Q: How can a small helical protein grip a surface where hydrophobic side chains lie among charged ones, mostly on β-strands? The target is a gene transfer agent protein from Sphingomonas, and the binder is a 93-residue minibinder.

Target: MSGGGSDPATALQAALVAAVGTVVTTFDAPPVRAALPHAVVEDAVLARWGGAGIDGREGRVRIMLHDAGERPVRLRTLAAQVEEAIAALSGAIDGGWRVVALRLVRTRIVKSGGGDRWAATGEFAVKIYREI

Starting binder: MSEKEKTIEVLEKLKKIAGKFAKDPAGQSQKDREEYKRLIAEYKEALPNDPAFLNKGKEAEKSLGGSDKELRRSSRDLYLFSEEKIEQLKKEL

Predicted structure:
Amino acid sequence: MSGGGSDPATALQAALVAAVGTVVTTFDAPPVRAALPHAVVEDAVLARWGGAGIDGREGRVRIMLHDAGERPVRLRTLAAQVEEAIAALSGAIDGGWRVVALRLVRTRIVKSGGGDRWAATGEFAVKIYREI
Amino acid sequence: MSEKEKTIEVLEKLKKIAGKFAKDPAGQSQKDREEYKRLIAEYKEALPNDPAFLNKGKEAEKSLGGSDKELRRSSRDLYLFSEEKIEQLKKEL
Repeated sequence: MSGGGSDPATALQAALVAAVGTVVTTFDAPPVRAALPHAVVEDAVLARWGGAGIDGREGRVRIMLHDAGERPVRLRTLAAQVEEAIAALSGAIDGGWRVVALRLVRTRIVKSGGGDRWAATGEFAVKIYREI
Repeated sequence: MSEKEKTIEVLEKLKKIAGKFAKDPAGQSQKDREEYKRLIAEYKEALPNDPAFLNKGKEAEKSLGGSDKELRRSSRDLYLFSEEKIEQLKKEL
């Protein structure tokens, strides 16, 4: 029997896909082919966090945005909107987990691939906990 | 004092009162319920565009009129948020 159907990383990823999906087409894994622009929510890397009475997790999650254009104007706009959508995540997510904080800690935009392709990486610090 | 320092003071008070409700929601006075509401409003005025707080503050306000279970949950959320936000703001001083 799997105890991981609502594990914290899966629950967080689903919540992030939903939140980022309000801004742009969003995937939970790199797509083979996808229209631009789009986002990918990478798996979270979580460790135990908390003290007595807190069953929590903390860590990092990365959001990748992909776009094309002569300049990354739309990509920069999307990155700001994604950051806002993620910062607004609070309260309950799957599996009884609740979001304490999601904070952007690093961002980077680079030219990717040939032509006019651009990628933006947003790395977020996260803390979540579960009620027992 | 600076805007960040004022916000930290509000958050310390909010953390303290949210902790009381998280531990014992039924045992708090009406005076403390009003103070909780007042501190939530004070934080909104200090940082009106903090989307992480907006949802947690709204849930806490609603929960003061709801079940003890709901109030415990929303207060724990707000306690932990306040703790995290205080740490963040102090690093920026």

A: It has to cover nonpolar surface while leaving charged groups with partners or water. The structures and outcomes discussed here are computed predictions, plausible but not verified by measurement.

Q: K56H with G66S: good idea or bad idea for binding?

A: Neither, really. Predicted binding holds steady, and the start remains the current lead. In binder helix 3, K56 rests against target S90 and V100 and hydrogen-bonds to the V99 backbone. Histidine trades these contacts for a bond to the V100 backbone, perhaps an even exchange. Loop position 66 has no lasting target contact either way.

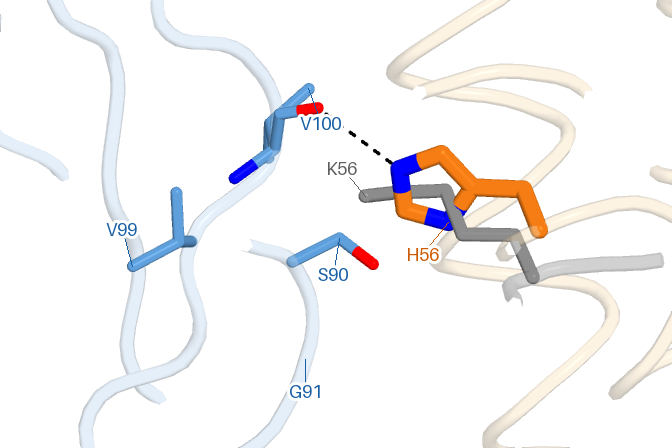
K56H, with the old side chain gray, the new one orange, and target S90, V99 and V100 blue. The close-ups each come from a single predicted structure, whose polar contacts are dashed; the text follows the consensus of the predictions, so the two can differ.

Q: Does L80Y increase binding, decrease it or leave it unchanged?

A: Predicted binding decreases, so leucine stays. In binder helix 4, L80 sits against target I54, V100 and Y129. Tyrosine reaches target W49 but loses Y129, suggesting that the larger ring fits less well in this setting.

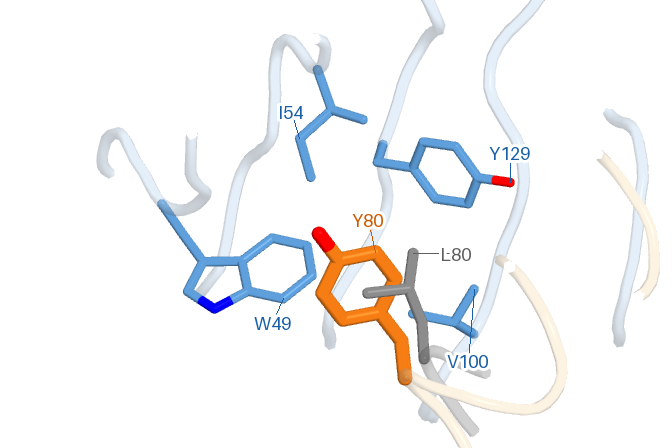
L80Y beside target W49, I54, V100 and Y129.

Q: Is binding lost, kept or gained with K56F?

A: Gained, in the prediction, and this mutant becomes the current lead. Phenylalanine still meets target S90 and V100, although the V99 backbone bond goes and binder P51 leaves target A88. A nonpolar ring probably covers the valine better than a flexible, charged lysine does.

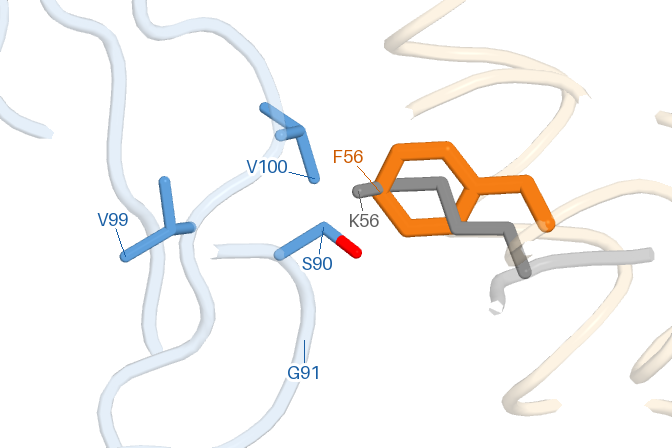
K56F beside target S90, V99 and V100.

Q: Would you expect R73Y with F81V to change the complex's stability?

A: Yes, it is likely greatly destabilised, and both edits are dropped. In helix 4, binder R73 lies against target R98 and E131, while F81 only grazes target V100. The mutant has no reliable modelled placement, so its contacts are unknown, and neither edit can be singled out.

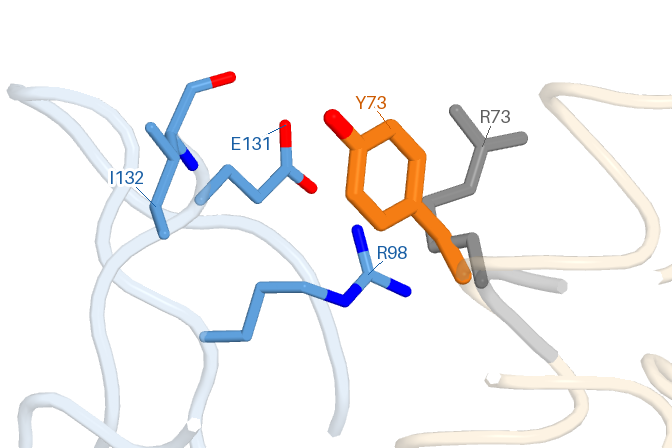
R73Y beside target R98 and E131.

Q: Predict the effect of F56L with D77A on complex formation.

A: Formation is predicted to be strongly disfavoured, so the current lead stands. The edits remove the ring facing target S90 and V100, along with a helix 4 carboxylate that forms a salt bridge with target R98 and a hydrogen bond with Y129. No dependable arrangement emerges, and either loss could contribute.

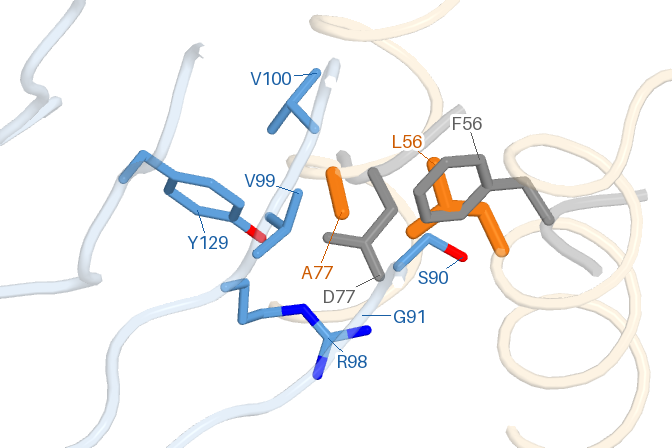
F56L and D77A with target S90, R98, V100 and Y129.

Q: Is the P51L, F56H mutant better, worse or the same as the current lead?

A: Worse for predicted binding, and neither edit is kept. In helix 3, L51 retains proline's contact with target A87 and adds target E84. H56 touches target V100 and bonds to its backbone but gives up S90, while the binder's own E84 loses target A101. A more polar ring may suit this spot less well, though the proline replacement could also matter.

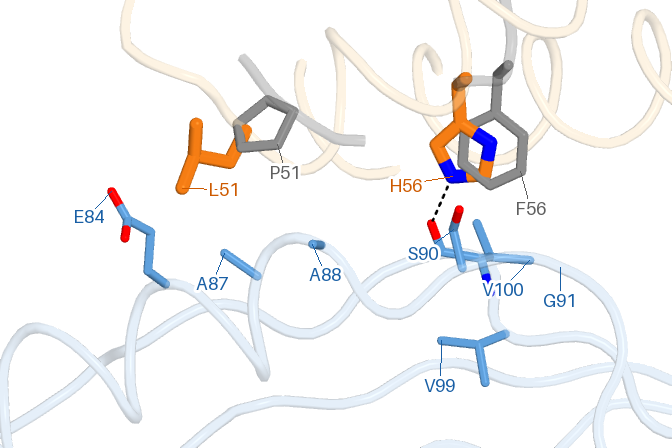
P51L and F56H with target E84, A87, S90 and V100.

Q: D77A alone: good idea or bad idea?

A: Bad idea; predicted binding drops sharply, so D77 stays. Alanine can supply neither the salt bridge to target R98 nor the hydrogen bond to Y129, and the model cannot place the binder with confidence. This suggests that the aspartate is an anchor. Its removal could account for the F56L, D77A result, leaving the effect of F56L unknown.

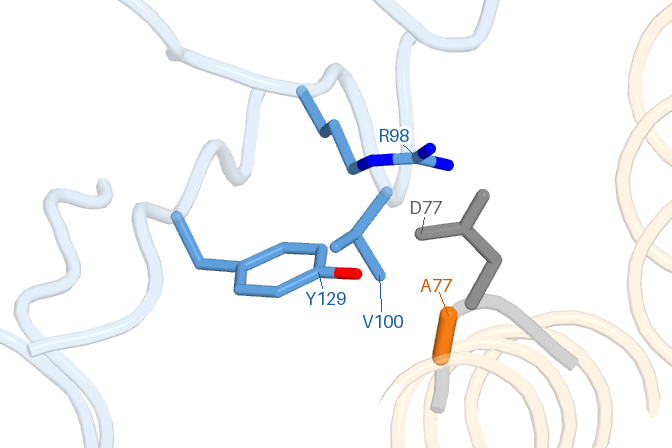
D77A beside target R98, V100 and Y129.

Q: Classify binding with L80I as increased, decreased or unchanged.

A: About unchanged in the prediction, and the edit is not kept. Isoleucine retains leucine's contacts in the current lead, target W49, I54, V100 and Y129, and adds K127. The binder shifts: its K23 meets target A52, Y79 meets target G51, and R76 bonds to the target E131 backbone. Meanwhile, binder P51 leaves target A87, and N55 and F56 leave target S90. Gains and losses may cancel.

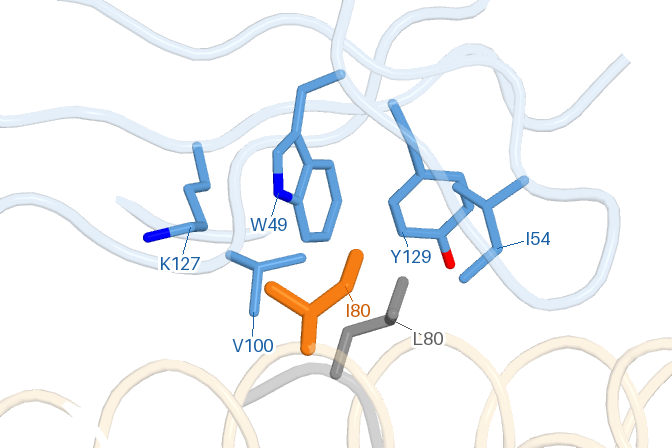
L80I among target W49, I54, V100, K127 and Y129.

Q: Is binding lost, kept or gained with F56S and D77E?

A: Predicted binding declines steeply, with no trustworthy bound structure, and both edits are discarded. Serine offers little to replace the ring against target S90 and V100. Glutamate keeps the charge, but its extra carbon may misalign it with target R98 and Y129. The pairing leaves the cause open.

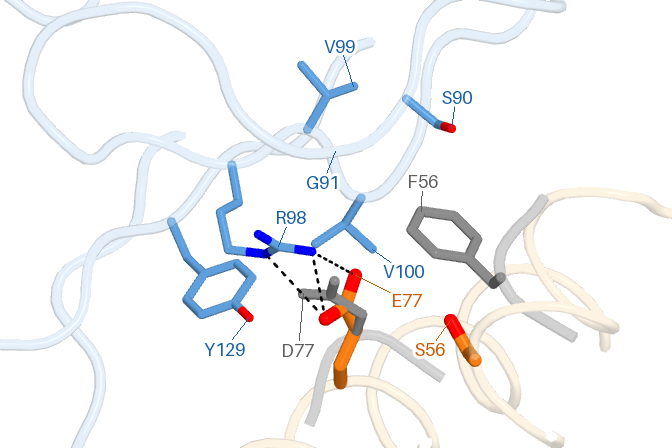
F56S and D77E with target S90, R98, V100 and Y129.

Q: Would you expect R76L with L80Y to alter stability?

A: Yes, the complex is likely stabilised, and both edits enter the current lead. In helix 4, L76 keeps arginine's contact with target Y129 and adds E131. Y80 holds all of leucine's partners, target W49, I54, V100 and Y129. The gain comes despite binder K91 approaching the similarly charged target R103.

Earlier, L80Y alone loses Y129 and fares worse. Leucine one helical turn away may help accommodate the ring, but position 56 also differs between those mutants, so neither edit earns separate credit.

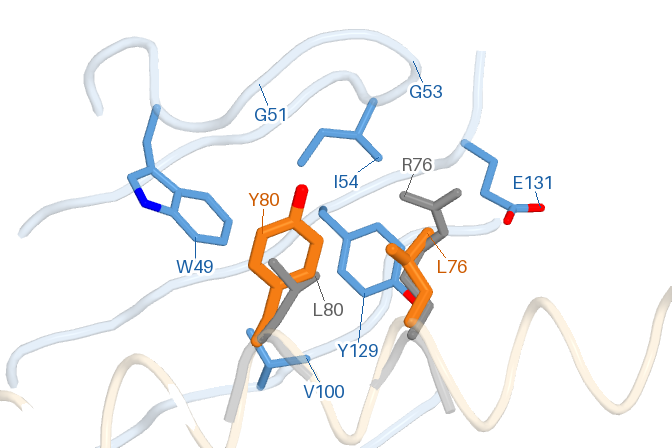
R76L and L80Y with target W49, I54, V100, Y129 and E131.

Q: What do you predict for complex formation with F56Y and D77E?

A: It is predicted to be heavily disfavoured, and the current lead is unchanged. Tyrosine adds a hydroxyl to the ring facing target S90 and V100, while glutamate lengthens the side chain serving target R98 and Y129. The binder's placement is too uncertain to read new contacts. Both D77E mutants fare badly, which casts suspicion on the extra length, but each also alters F56.

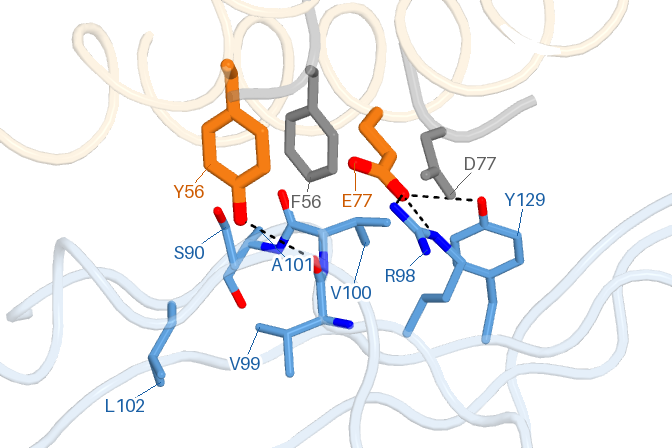
F56Y and D77E with target S90, R98, V100 and Y129.

Q: Is E84D better, worse or the same for binding?

A: Better, as modelled, and it joins the current lead. Either acid at this helix 4 position touches target A101 and K127 and forms salt bridges with R103 and K127, so those contacts do not explain the gain. Binder K91 no longer sits near target R103, which may ease repulsion.

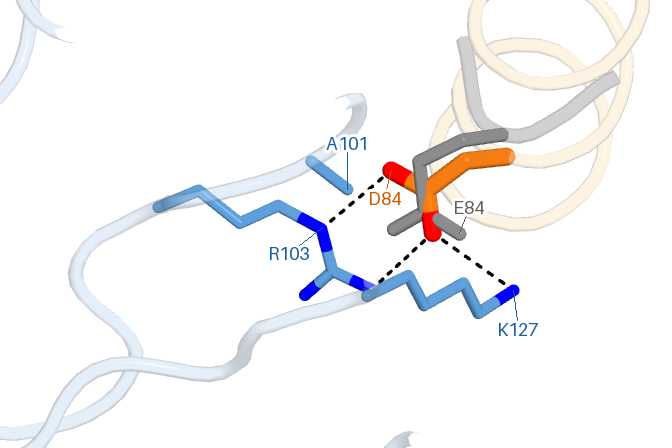
Binder E84D beside target A101, R103 and K127.

Q: F81W: good idea or bad idea?

A: Neither. Expected binding holds steady, and F81 stays. Both rings merely brush target V100, so the added bulk probably covers little more of the target. Elsewhere, binder R72 gains a salt bridge with target E131, while P51 loses target A87.

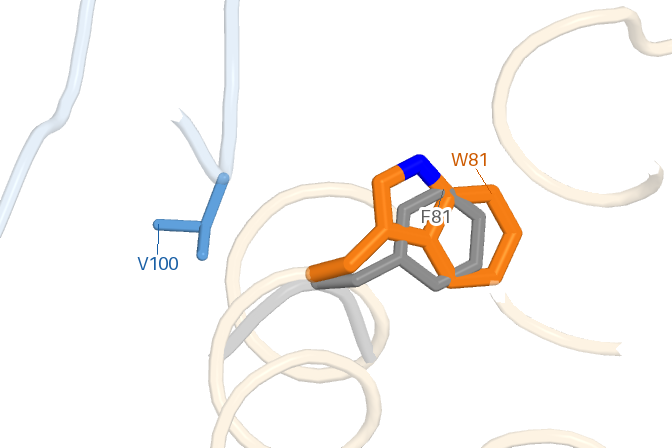
F81W beside target V100.

Q: Do Y43V and R73I together increase binding, decrease it or leave it unchanged?

A: Predicted binding increases, and both are carried forward. Isoleucine keeps arginine's packing against target R98 without setting two positive charges side by side. Binder R72 gains a salt bridge with target E131, while D77 loses a contact with target V100. Reduced repulsion is a plausible cause, but Y43V, in helix 2 with no persistent target contact before or after, could act through the binder's fold.

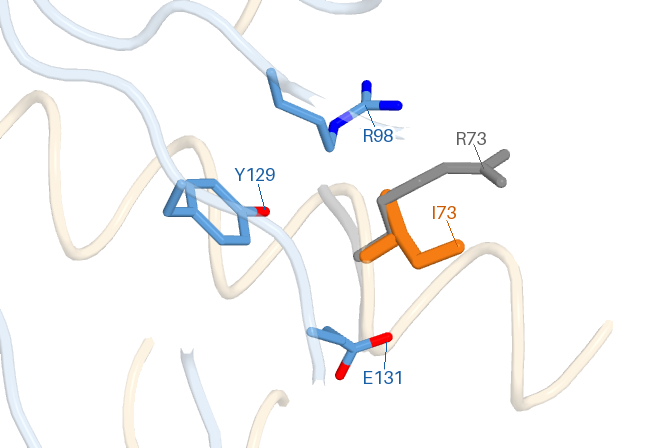
R73I beside target R98, Y129 and E131.

Q: Is binding lost, kept or gained with I73W?

A: Computed binding falls a long way, so I73 stays. Tryptophan still touches target R98 and adds E131, so the contacts alone do not explain the fall. A bulky, rigid ring may fit poorly here, which would agree with the R73Y, F81V result.

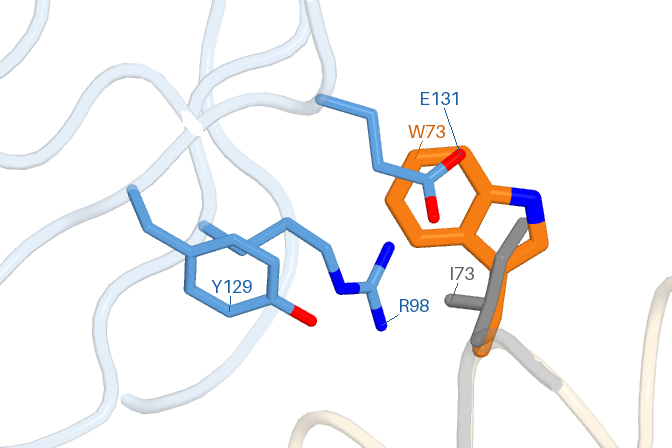
I73W beside target R98, Y129 and E131.

Q: Would you expect Q88Y to affect the complex's stability?

A: No, predicted stability stays about the same, and Q88 remains. Glutamine and tyrosine both lean on target R103 from helix 4, and the ring finds no additional partner.

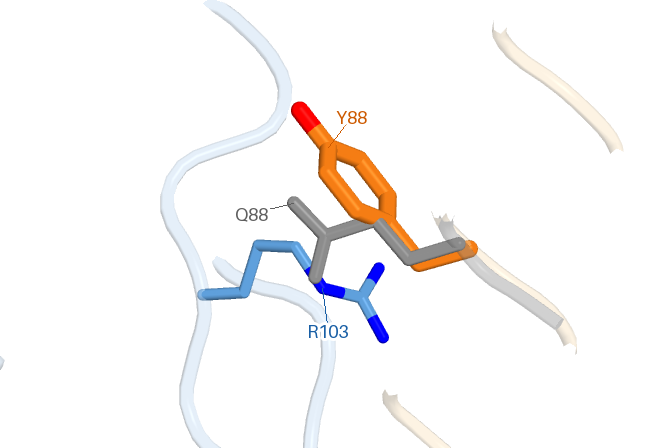
Q88Y beside target R103.

Q: Predict the outcome of A52M for complex formation.

A: It is predicted to leave formation essentially unaffected, and it is not kept. In helix 3, A52 only skims target A87 and S90, whereas methionine lies against S90, V100, A101 and L102. The cost of ordering a flexible side chain may offset the extra packing.

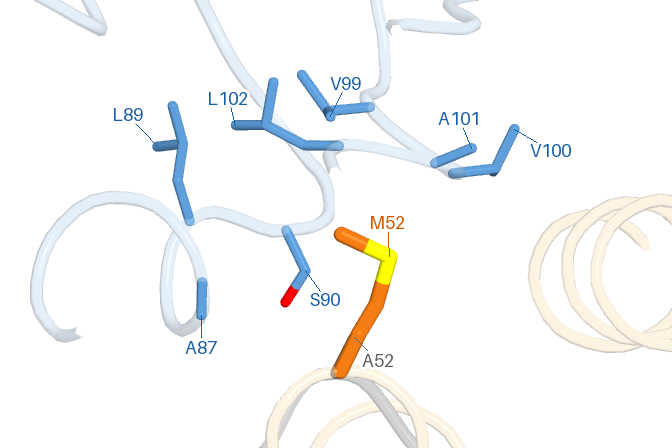
A52M with target A87, S90, V100, A101 and L102.

Q: Which design ranks best overall?

A: The one carrying Y43V, K56F, R73I, R76L, L80Y and E84D. It is predicted to bind far better than the start, and its interface is modelled with confidence.

Its sequence: MSEKEKTIEVLEKLKKIAGKFAKDPAGQSQKDREEYKRLIAEVKEALPNDPAFLNFGKEAEKSLGGSDKELRISSLDLYYFSEDKIEQLKKEL

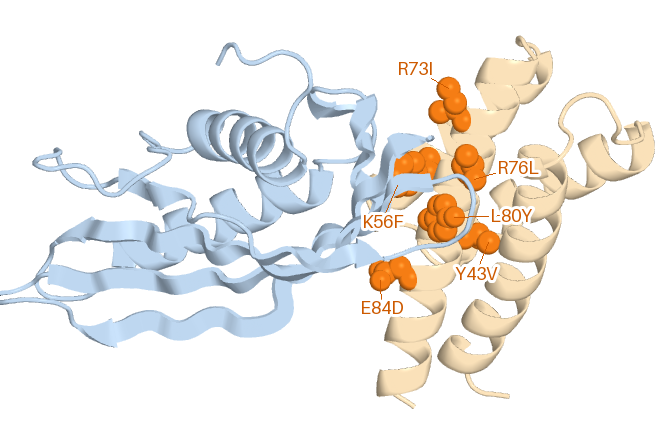
The whole final complex, with the target pale blue, the binder pale orange and side chains that differ from the start as orange spheres.

Q: What does this target want from a binder?

A: The predictions favour short acids facing its basic residues: binder D77 for target R98, with a hydrogen bond to Y129, and D84 for target R103 and K127. They also favour largely nonpolar packing, with binder F56 over target S90, G91 and V100, and uncharged I73 against target R98. Binder L76 and Y80 are favoured as a pair, covering target W49, I54, V100, Y129 and E131.

Around these, binder P51 meets target A87 and A88, N55 hydrogen-bonds to target S90, and Q88 touches target R103. Binder R72 and E87 form salt bridges with target E131 and K127, respectively.

The predictions argue against removing the carboxylate at binder position 77, placing tryptophan at 73, or introducing Y80 alone into the starting design. Glutamate at 77 and smaller or more polar replacements for F56 are suspect, though seen only in paired edits. Extra bulk at 52, 81 or 88 brings no predicted gain.